User: A phenylalanine in a target loop sits at the centre of this site. The target is a thioredoxin domain-containing protein from Bacillota, and the binder is an antibody Fv.

Target: MEYVTTLEELEEKITDNRLQAVFLTAKNCSVCTVDKPIVEKIATKYEFPTYIAEADKSPEIIGQLNAFSAPTIILYYEGKEIHRQAKIINFQEIEKRVRQVQENS

Starting Fv: VH: EVQLVQSGAEVKKPGASVKVSCKASGYTDIFQVIHWVRQAPGQGLEWIGGIIVDFGVTKYRRKFQGRVTMTADTSTSTVYMELSSLRSEDTAVYYCTRLDEDNYGVFLDYWGQGTLVTVSS VL: DVQVTQSPSSLSASVGDRVTITCRSSQSVLLYSGRNELSWYLHKPGKAPQLLIYGASTRASGVPDRFSGSGSGTDFTLTISSLQPEDFATYYCLQNYRMIFTFGQGTKVEIK

This is the structural model for those sequences.
């Protein structure tokens, strides 16, 4: 995963025409620690870029994304949010959504 | 049992500051995302701002920017809102409330009992 | 800043009436994923506000079936299908945009 800190960095990355994900973490988040390698495995398996933002270092990103919880994963396609999960992530649903997008592209 | 318990009523003079506390009982984590809402006499509800404690992020309504500060003490599960340069129009009941979310949306489900702040000369 | 306008500002109704309150946001609150960042609250004098509806149409736990929410984007409606004595209160919609929250001005529902 590639770390992003500023809103400008994120906005430059998210304008891609392909599937992308943003993963939001927080300091002292044990669920984030467990979920991060799972996100990495899915992103590798389906070959799409992932970006990671640390909530304490990225307040402008947090505000722009309406993110109130960690972990949060947001899927983007053609620069638009198509799916979001927060706190307890259902990775089977994430994979399902990824497959749907890739099968139709 | 989950509750948000606020500090007691305050009377202040114009130009002073007030600091209202909001303590989570029963759970240590419901104070992690706290918003503040006030109601002046004869007026509707007005959002002031919020804090996400674990993120170290605060957001304030623009009209309060520069006059409000929200902080947390994690050791006591307490969030504070401090409002400075008080004016008579700041007379209101101040509520803290917990923000949470699920897949359907964002909501304010737990509310403190309210704290009356009176600003008078 | 996003503006939020409720209509009407007040209404008089009898027990058993169907009541409709509207909320209009100056910006869309619909996330591309289909989630609307809009909620409805009930407020009685001397009590804290009470959550009724969130995500435009989802009832909070313990809220009676007579309360329903609808709408998407900028235009939203709270409906009370059969008004009960405990429903005389002021109702507020709340939207959020980029972590900035705005209440509507409120709708007071009074007994006729």
């Amino acid at each position: 995963m590639e770390y992003v800190t500023t809103l400008e960095e994120l906005e430059e990355k998210i304008t891609d025409n392909r599937l992308q994900a943003v993963f939001l973490t927080a300091k002292n988040c044990s669920v984030c620690t467990v979920d991060k390698p799972i996100v990495e495995k899915i992103a590798t398996k389906y070959e799409f870029p992932t970006y990671i933002a640390e909530a304490d270092k990225s307040p402008e990103i947090i505000g722009q994304l309406n993110a109130f919880s960690a972990p949060t994963i947001i899927l983007y396609y053609e620069g638009k949010e198509i799916h979001r999960q927060a706190k307890i992530i259902n990775f089977q649903e994430i994979e399902k959504r990824v497959r749907q997008v890739q099968e139709n592209s | 049992e989950v509750q948000l318990v606020q500090s007691g009523a305050e009377v202040k003079k114009p130009g002073a500051s007030v600091k209202v506390s909001c303590k989570a009982s029963g759970y240590t984590d419901i104070f992690q995302v706290i918003h503040w809402v006030r109601q002046a006499p004869g007026q509707g509800l007005e959002w002031i701002g919020g804090i996400i404690v674990d993120f170290g992020v605060t957001k304030y309504r623009r009209k309060f920017q520069g006059r409000v500060t929200m902080t947390a003490d994690t050791s006591t599960s307490t969030v504070y809102m401090e409002l400075s340069s008080l004016r008579s129009e700041d007379t209101a009941v101040y509520y803290c409330t917990r923000l949470d979310e699920d897949n359907y949306g964002v909501f304010l489900d737990y509310w403190g009992q309210g704290t009356l702040v009176t600003v008078s000369s | 800043d996003v503006q939020v306008t409720q209509s009407p500002s007040s209404l008089s109704a009898s027990v058993g009436d169907r009541v409709t309150i509207t909320c209009r946001s100056s910006q869309s609150v619909l996330l591309y994923s289909g989630r609307n960042e809009l909620s409805w609250y009930l407020h009685k004098p001397g009590k804290a506000p009470q959550l009724l509806i969130y995500g435009a149409s989802t009832r909070a736990s313990g809220v009676p079936d007579r309360f329903s929410g609808s709408g998407s984007g900028t235009d939203f409606t709270l409906t009370i299908s059969s008004l009960q004595p405990e429903d005389f209160a002021t109702y507020y919609c709340l939207q959020n945009y980029r972590m900035i929250f705005t209440f509507g001005q409120g709708t007071k529902v009074e007994i006729k």

How do they meet?

Advisor: Every structure and binding outcome here is computed, not measured. That residue, target F68, is surrounded by heavy I52, F55, L99 and V106 and light M99 and F101. Numbering is sequential along each chain, and residues not marked heavy or light are the target's.

User: Heavy E101 hydrogen-bonds to S69. With E to Y at position 101, how does binding compare with the start?

Advisor: It is predicted to be far worse, and no reliable pose emerges. The bulky ring probably cannot reproduce glutamate's bond to this loop.

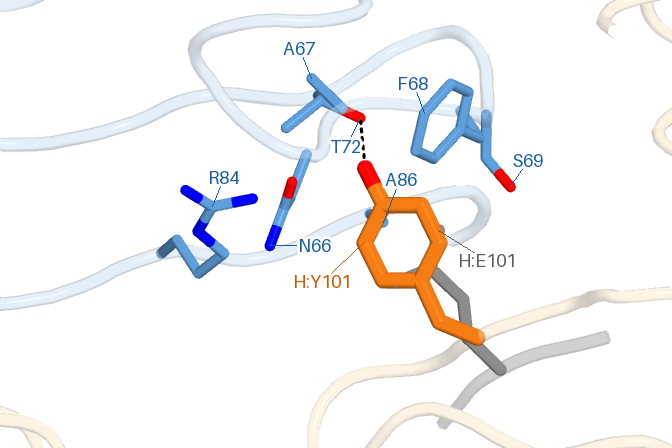
Heavy E to Y at position 101 near F68 and S69, with the old side chain gray, the new orange and target residues blue. In every panel, a dashed line is a polar contact in that particular model; only those that persist from model to model count as bonds in the text.

User: What do heavy F to Y at position 31 and Q to N at position 32 do? Neither original steadily touches the target.

Advisor: They boost predicted binding, making this mutant the current lead. Neither new residue makes steady contact either, so the gain is unexplained.

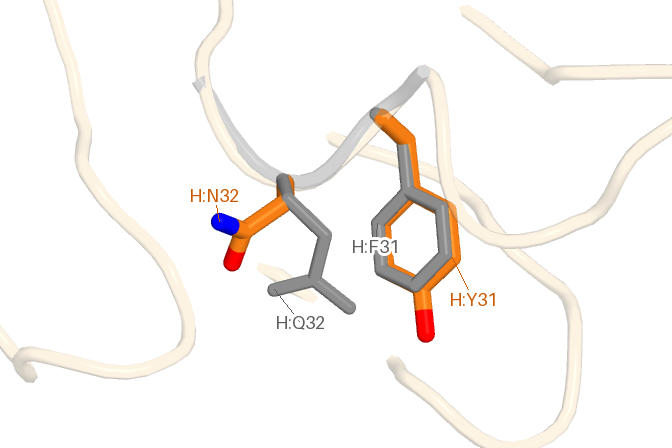
Heavy F to Y at position 31 and Q to N at position 32.

User: Light G34 lacks steady contact, and light Y97 grazes N66. Where does a mutant with G to N at position 34 and Y to W at position 97 rank?

Advisor: Above the current lead in predicted binding, so both carry forward. The new residues add no contacts, but light Y32 gains I82, H83 and a bond to R84's backbone while leaving K80, and light S33 loses its bond to E81. The loop may sit better along this target strand.

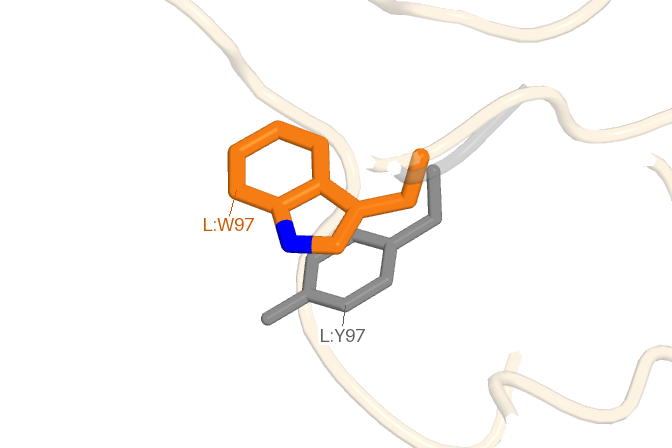
Light Y to W at position 97.

User: How does heavy Y to D at position 104 with light S to G at position 33 compare? Neither original now has a steady contact.

Advisor: It is predicted to bind worse. Light G33 brushes E81, and light Y32 loses its newly gained contacts. Glycine may loosen the loop, though either substitution could be responsible.

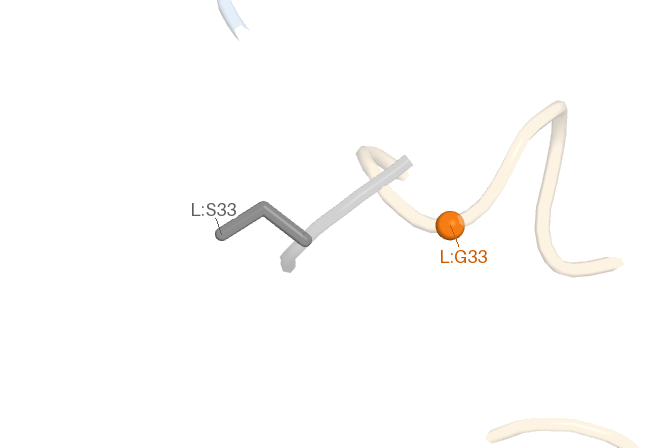
Light S to G at position 33, with the old binder laid onto the new pose.

User: Heavy L99 rests against F68. What does L to K at position 99 do?

Advisor: It sharply erodes predicted binding, leaving no dependable pose. Burying a charge beside the aromatic ring is probably costly.

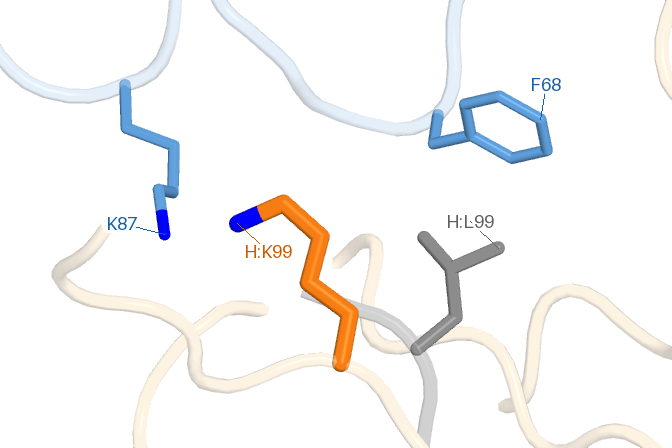
Heavy L to K at position 99, laid onto the earlier pose near F68 and K87.

User: Light R35 lies near the like-charged R84, while light R98 packs against Q64 and hydrogen-bonds to Q64 and N66. Where do R to K at position 35 and R to F at position 98 rank together?

Advisor: Far below the current lead, by prediction. Light K35 touches R84, still positive against positive. Light F98 meets G63 and Q64 without either hydrogen bond, and light Y32 loses its strand packing. Those losses may outweigh a new bond from light N96 to N66.

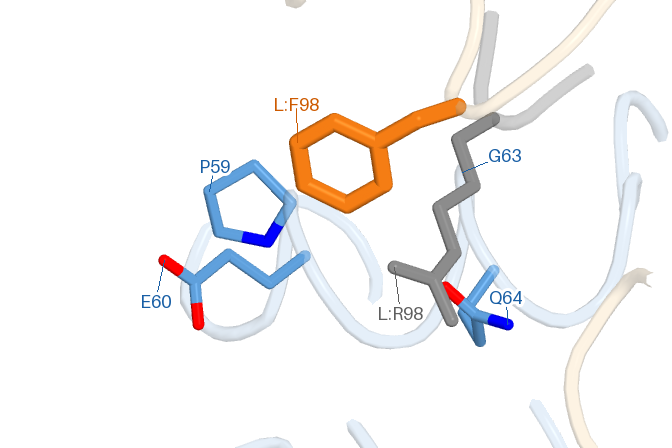
Light R to F at position 98 near G63 and Q64, with the old binder laid onto the new pose.

User: Heavy L99 contacts F68, and light L31 contacts E81 and R84. How does heavy L to T at position 99 with light L to D at position 31 compare?

Advisor: Modelled binding is far worse. Heavy T99 still reaches F68, but light D31 only skims N66, and heavy E101 loses its bond to S69. This pair alone cannot show which substitution matters.

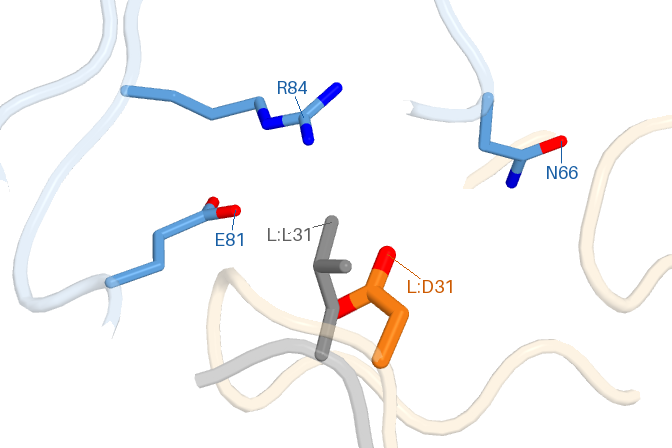
Light L to D at position 31 near N66, E81 and R84.

User: What does light L to D at position 31 do alone, replacing the leucine against E81 and R84?

Advisor: It severely erodes predicted binding, with no trustworthy pose. Aspartate is therefore enough to do the damage, perhaps through lost packing and repulsion from E81. The threonine's effect remains unknown.

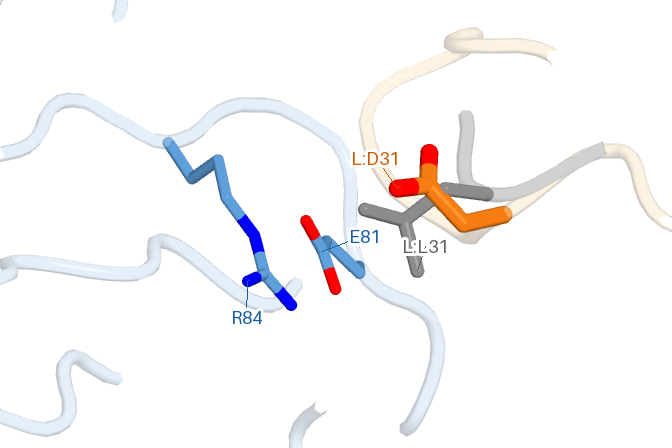
Light L to D at position 31, laid onto the earlier pose near E81 and R84.

User: Light L30 has no lasting target contact. Where does L to R at position 30 rank?

Advisor: Higher in predicted binding, so it becomes the current lead. Arginine makes no steady contact either, suggesting an indirect effect. Light N34 takes over H83 and the R84 backbone bond from light Y32, and heavy N103 gains a bond to A86's backbone.

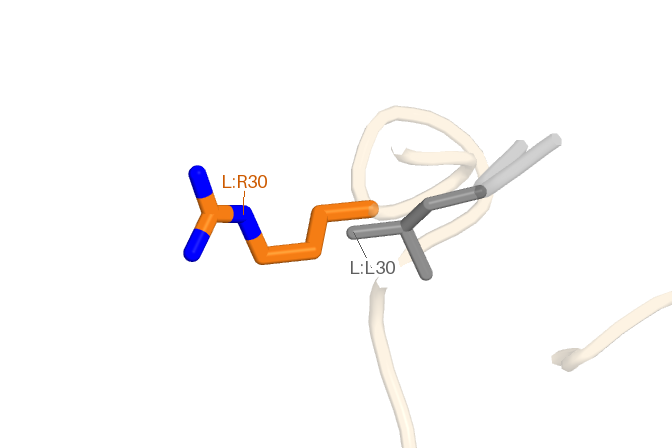
Light L to R at position 30.

User: Light L31 now grazes E81, and light R35 leans on R84. How does L to V at position 31 with R to Q at position 35 compare?

Advisor: It is expected to bind far worse. Light Q35 stays against R84, but light V31 lacks steady contact and light N34 lets go of H83 and R84. Any relief from removing the like charge is apparently outweighed.

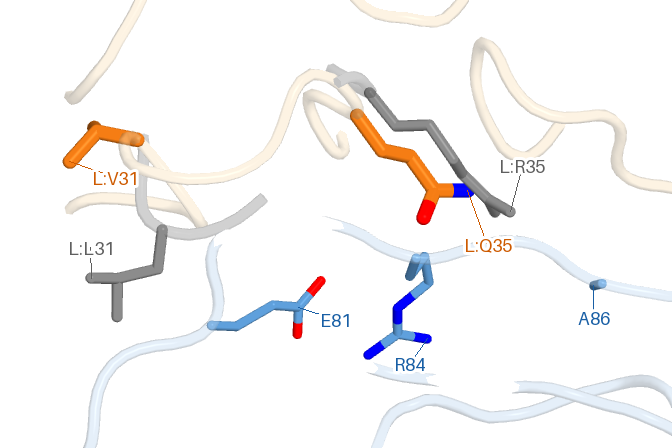
Light L to V at position 31 and R to Q at position 35 near E81, R84 and A86.

User: Heavy I52 touches F68. What does I to L at position 52 do?

Advisor: It greatly weakens predicted binding. Leucine still touches F68, yet heavy E101 and light N34 lose their bonds to the target backbone. Moving the side-chain branch may shift how the whole Fv sits.

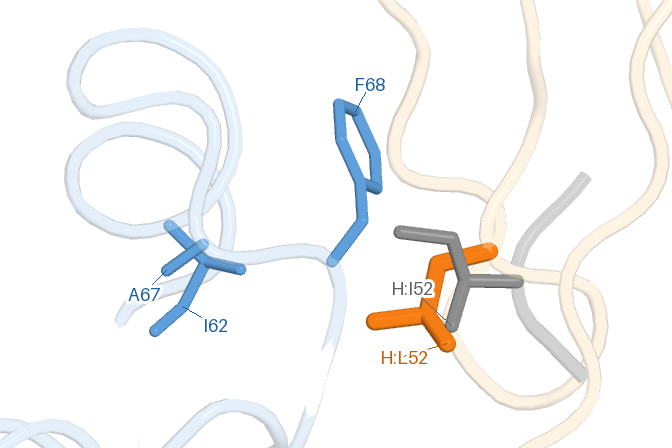
Heavy I to L at position 52 near I62, A67 and F68.

User: Light S33 brushes I82 and H83. Where does S to F at position 33 rank?

Advisor: Far below the current lead in the predictions. The ring gains no firmer contact, while heavy E101 loses A86 and its bond to S69's backbone, and heavy N103 leaves Q85. The added bulk may tilt the binder.

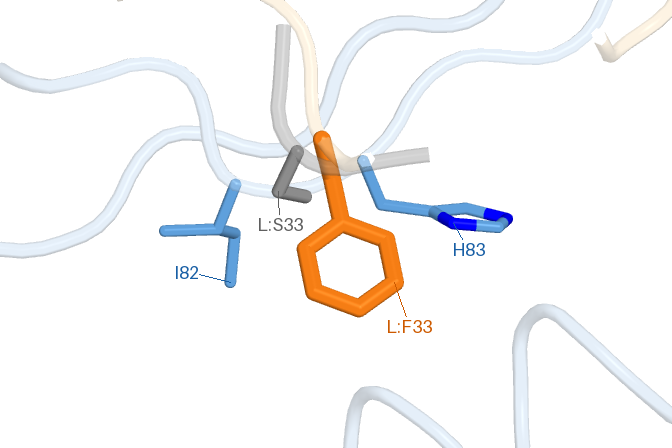
Light S to F at position 33 near I82 and H83.

User: Heavy F55 nestles among A26, A55, I62, F68, S69 and A70. How does F to R at position 55 compare?

Advisor: Its computed binding is far worse. Arginine keeps only target A55, and light M99 loses I62. This largely nonpolar pocket probably suits a ring much better than a flexible, charged chain.

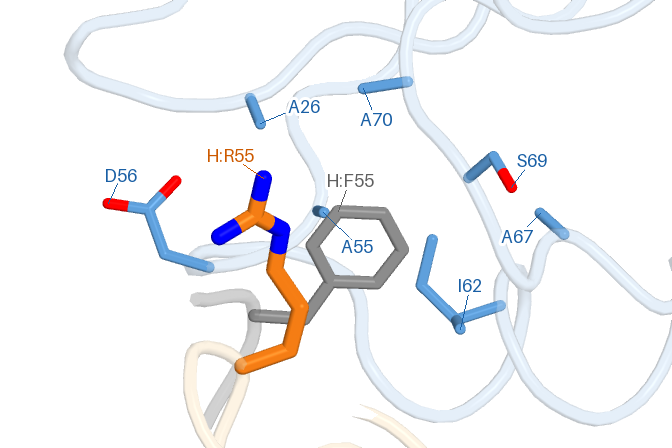
Heavy F to R at position 55 near target A26, A55, I62 and A70.

User: Light R98 now just packs against Q64. What does R to L at position 98 do?

Advisor: It erodes predicted binding. Leucine keeps Q64, and light N34 loses H83, but these contacts offer little explanation.

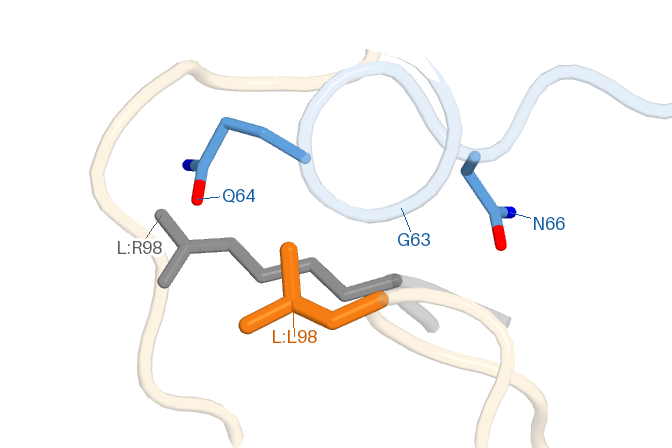
Light R to L at position 98 near G63, Q64 and N66.

User: Light N34 holds H83 and R84's backbone. Light M99 covers I62, G63 and F68, with a backbone bond to N66. Where do N to G at position 34 and M to L at position 99 rank together?

Advisor: Far below the current lead in predicted binding. Light G34 loses the strand, and light L99 keeps the packing without the N66 bond. Both losses may matter, despite new contacts elsewhere.

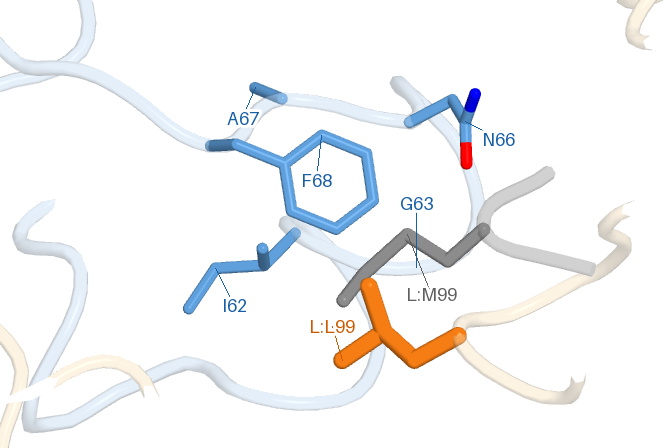
Light M to L at position 99 near I62, G63, N66 and F68.

User: Heavy L99 and light M99 both flank F68. How does heavy L to Y at position 99 with light M to G at position 99 compare?

Advisor: It is predicted to bind far worse, without a settled pose. Tyrosine may crowd F68 while glycine leaves a gap, but their effects cannot be separated.

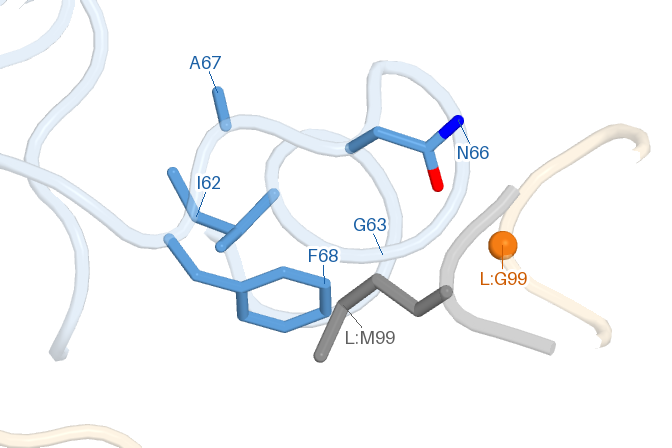
Light M to G at position 99 near I62, G63 and F68.

User: Heavy F55 fills its pocket, and light N34 holds H83 and R84. What do heavy F to M at position 55 and light N to I at position 34 do?

Advisor: They steeply reduce predicted binding. Heavy M55 misses A26 and F68, and light I34 merely skims E81 through H83. Poorer pocket filling and the loss of asparagine's hydrogen bond could both contribute.

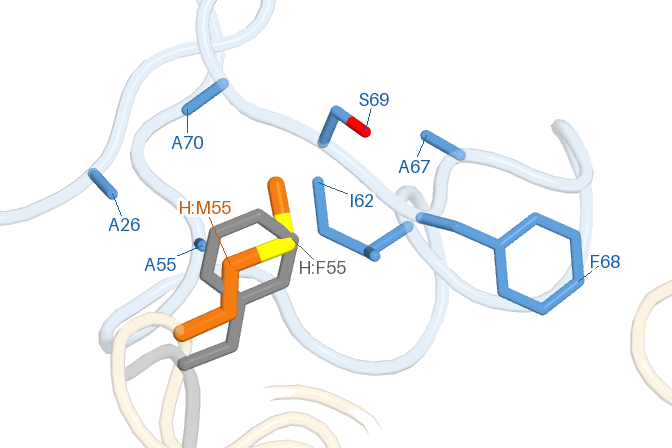
Heavy F to M at position 55 near target A26, A55, I62 and F68.

User: Which design is best overall?

Advisor: The one carrying heavy Y31 and N32 with light R30, N34 and W97. It is predicted to bind far better than the start, with moderate confidence in its modelled interface.

Final Fv: VH: EVQLVQSGAEVKKPGASVKVSCKASGYTDIYNVIHWVRQAPGQGLEWIGGIIVDFGVTKYRRKFQGRVTMTADTSTSTVYMELSSLRSEDTAVYYCTRLDEDNYGVFLDYWGQGTLVTVSS VL: DVQVTQSPSSLSASVGDRVTITCRSSQSVRLYSNRNELSWYLHKPGKAPQLLIYGASTRASGVPDRFSGSGSGTDFTLTISSLQPEDFATYYCLQNWRMIFTFGQGTKVEIK

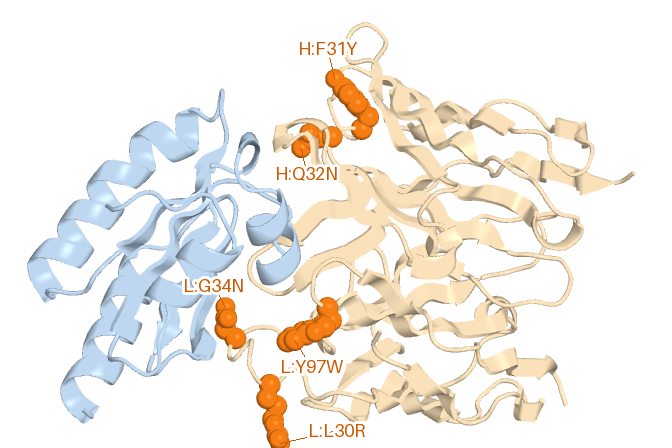
The final complex, with the target pale blue, the binder pale orange and substituted side chains as orange spheres.

User: What does this target want from a binder?

Advisor: The predictions favor a closely fitted nonpolar enclosure for F68: heavy I52, L99 and V106, light M99 and F101, and an aromatic heavy F55 filling the adjoining pocket. Around it they favor polar partners, with heavy D100 pairing with K87 and hydrogen bonds from heavy E101 to S69, heavy N103 to A86, light N96 to N66 and light N34 to R84.

The predicted gains come from peripheral positions that had little or no direct contact. The predictions argue against positive charge in the enclosure, even a conservative leucine at heavy 52, aspartate at light 31, nonpolar replacements for light R98, and bulky rings at heavy 101 or light 33.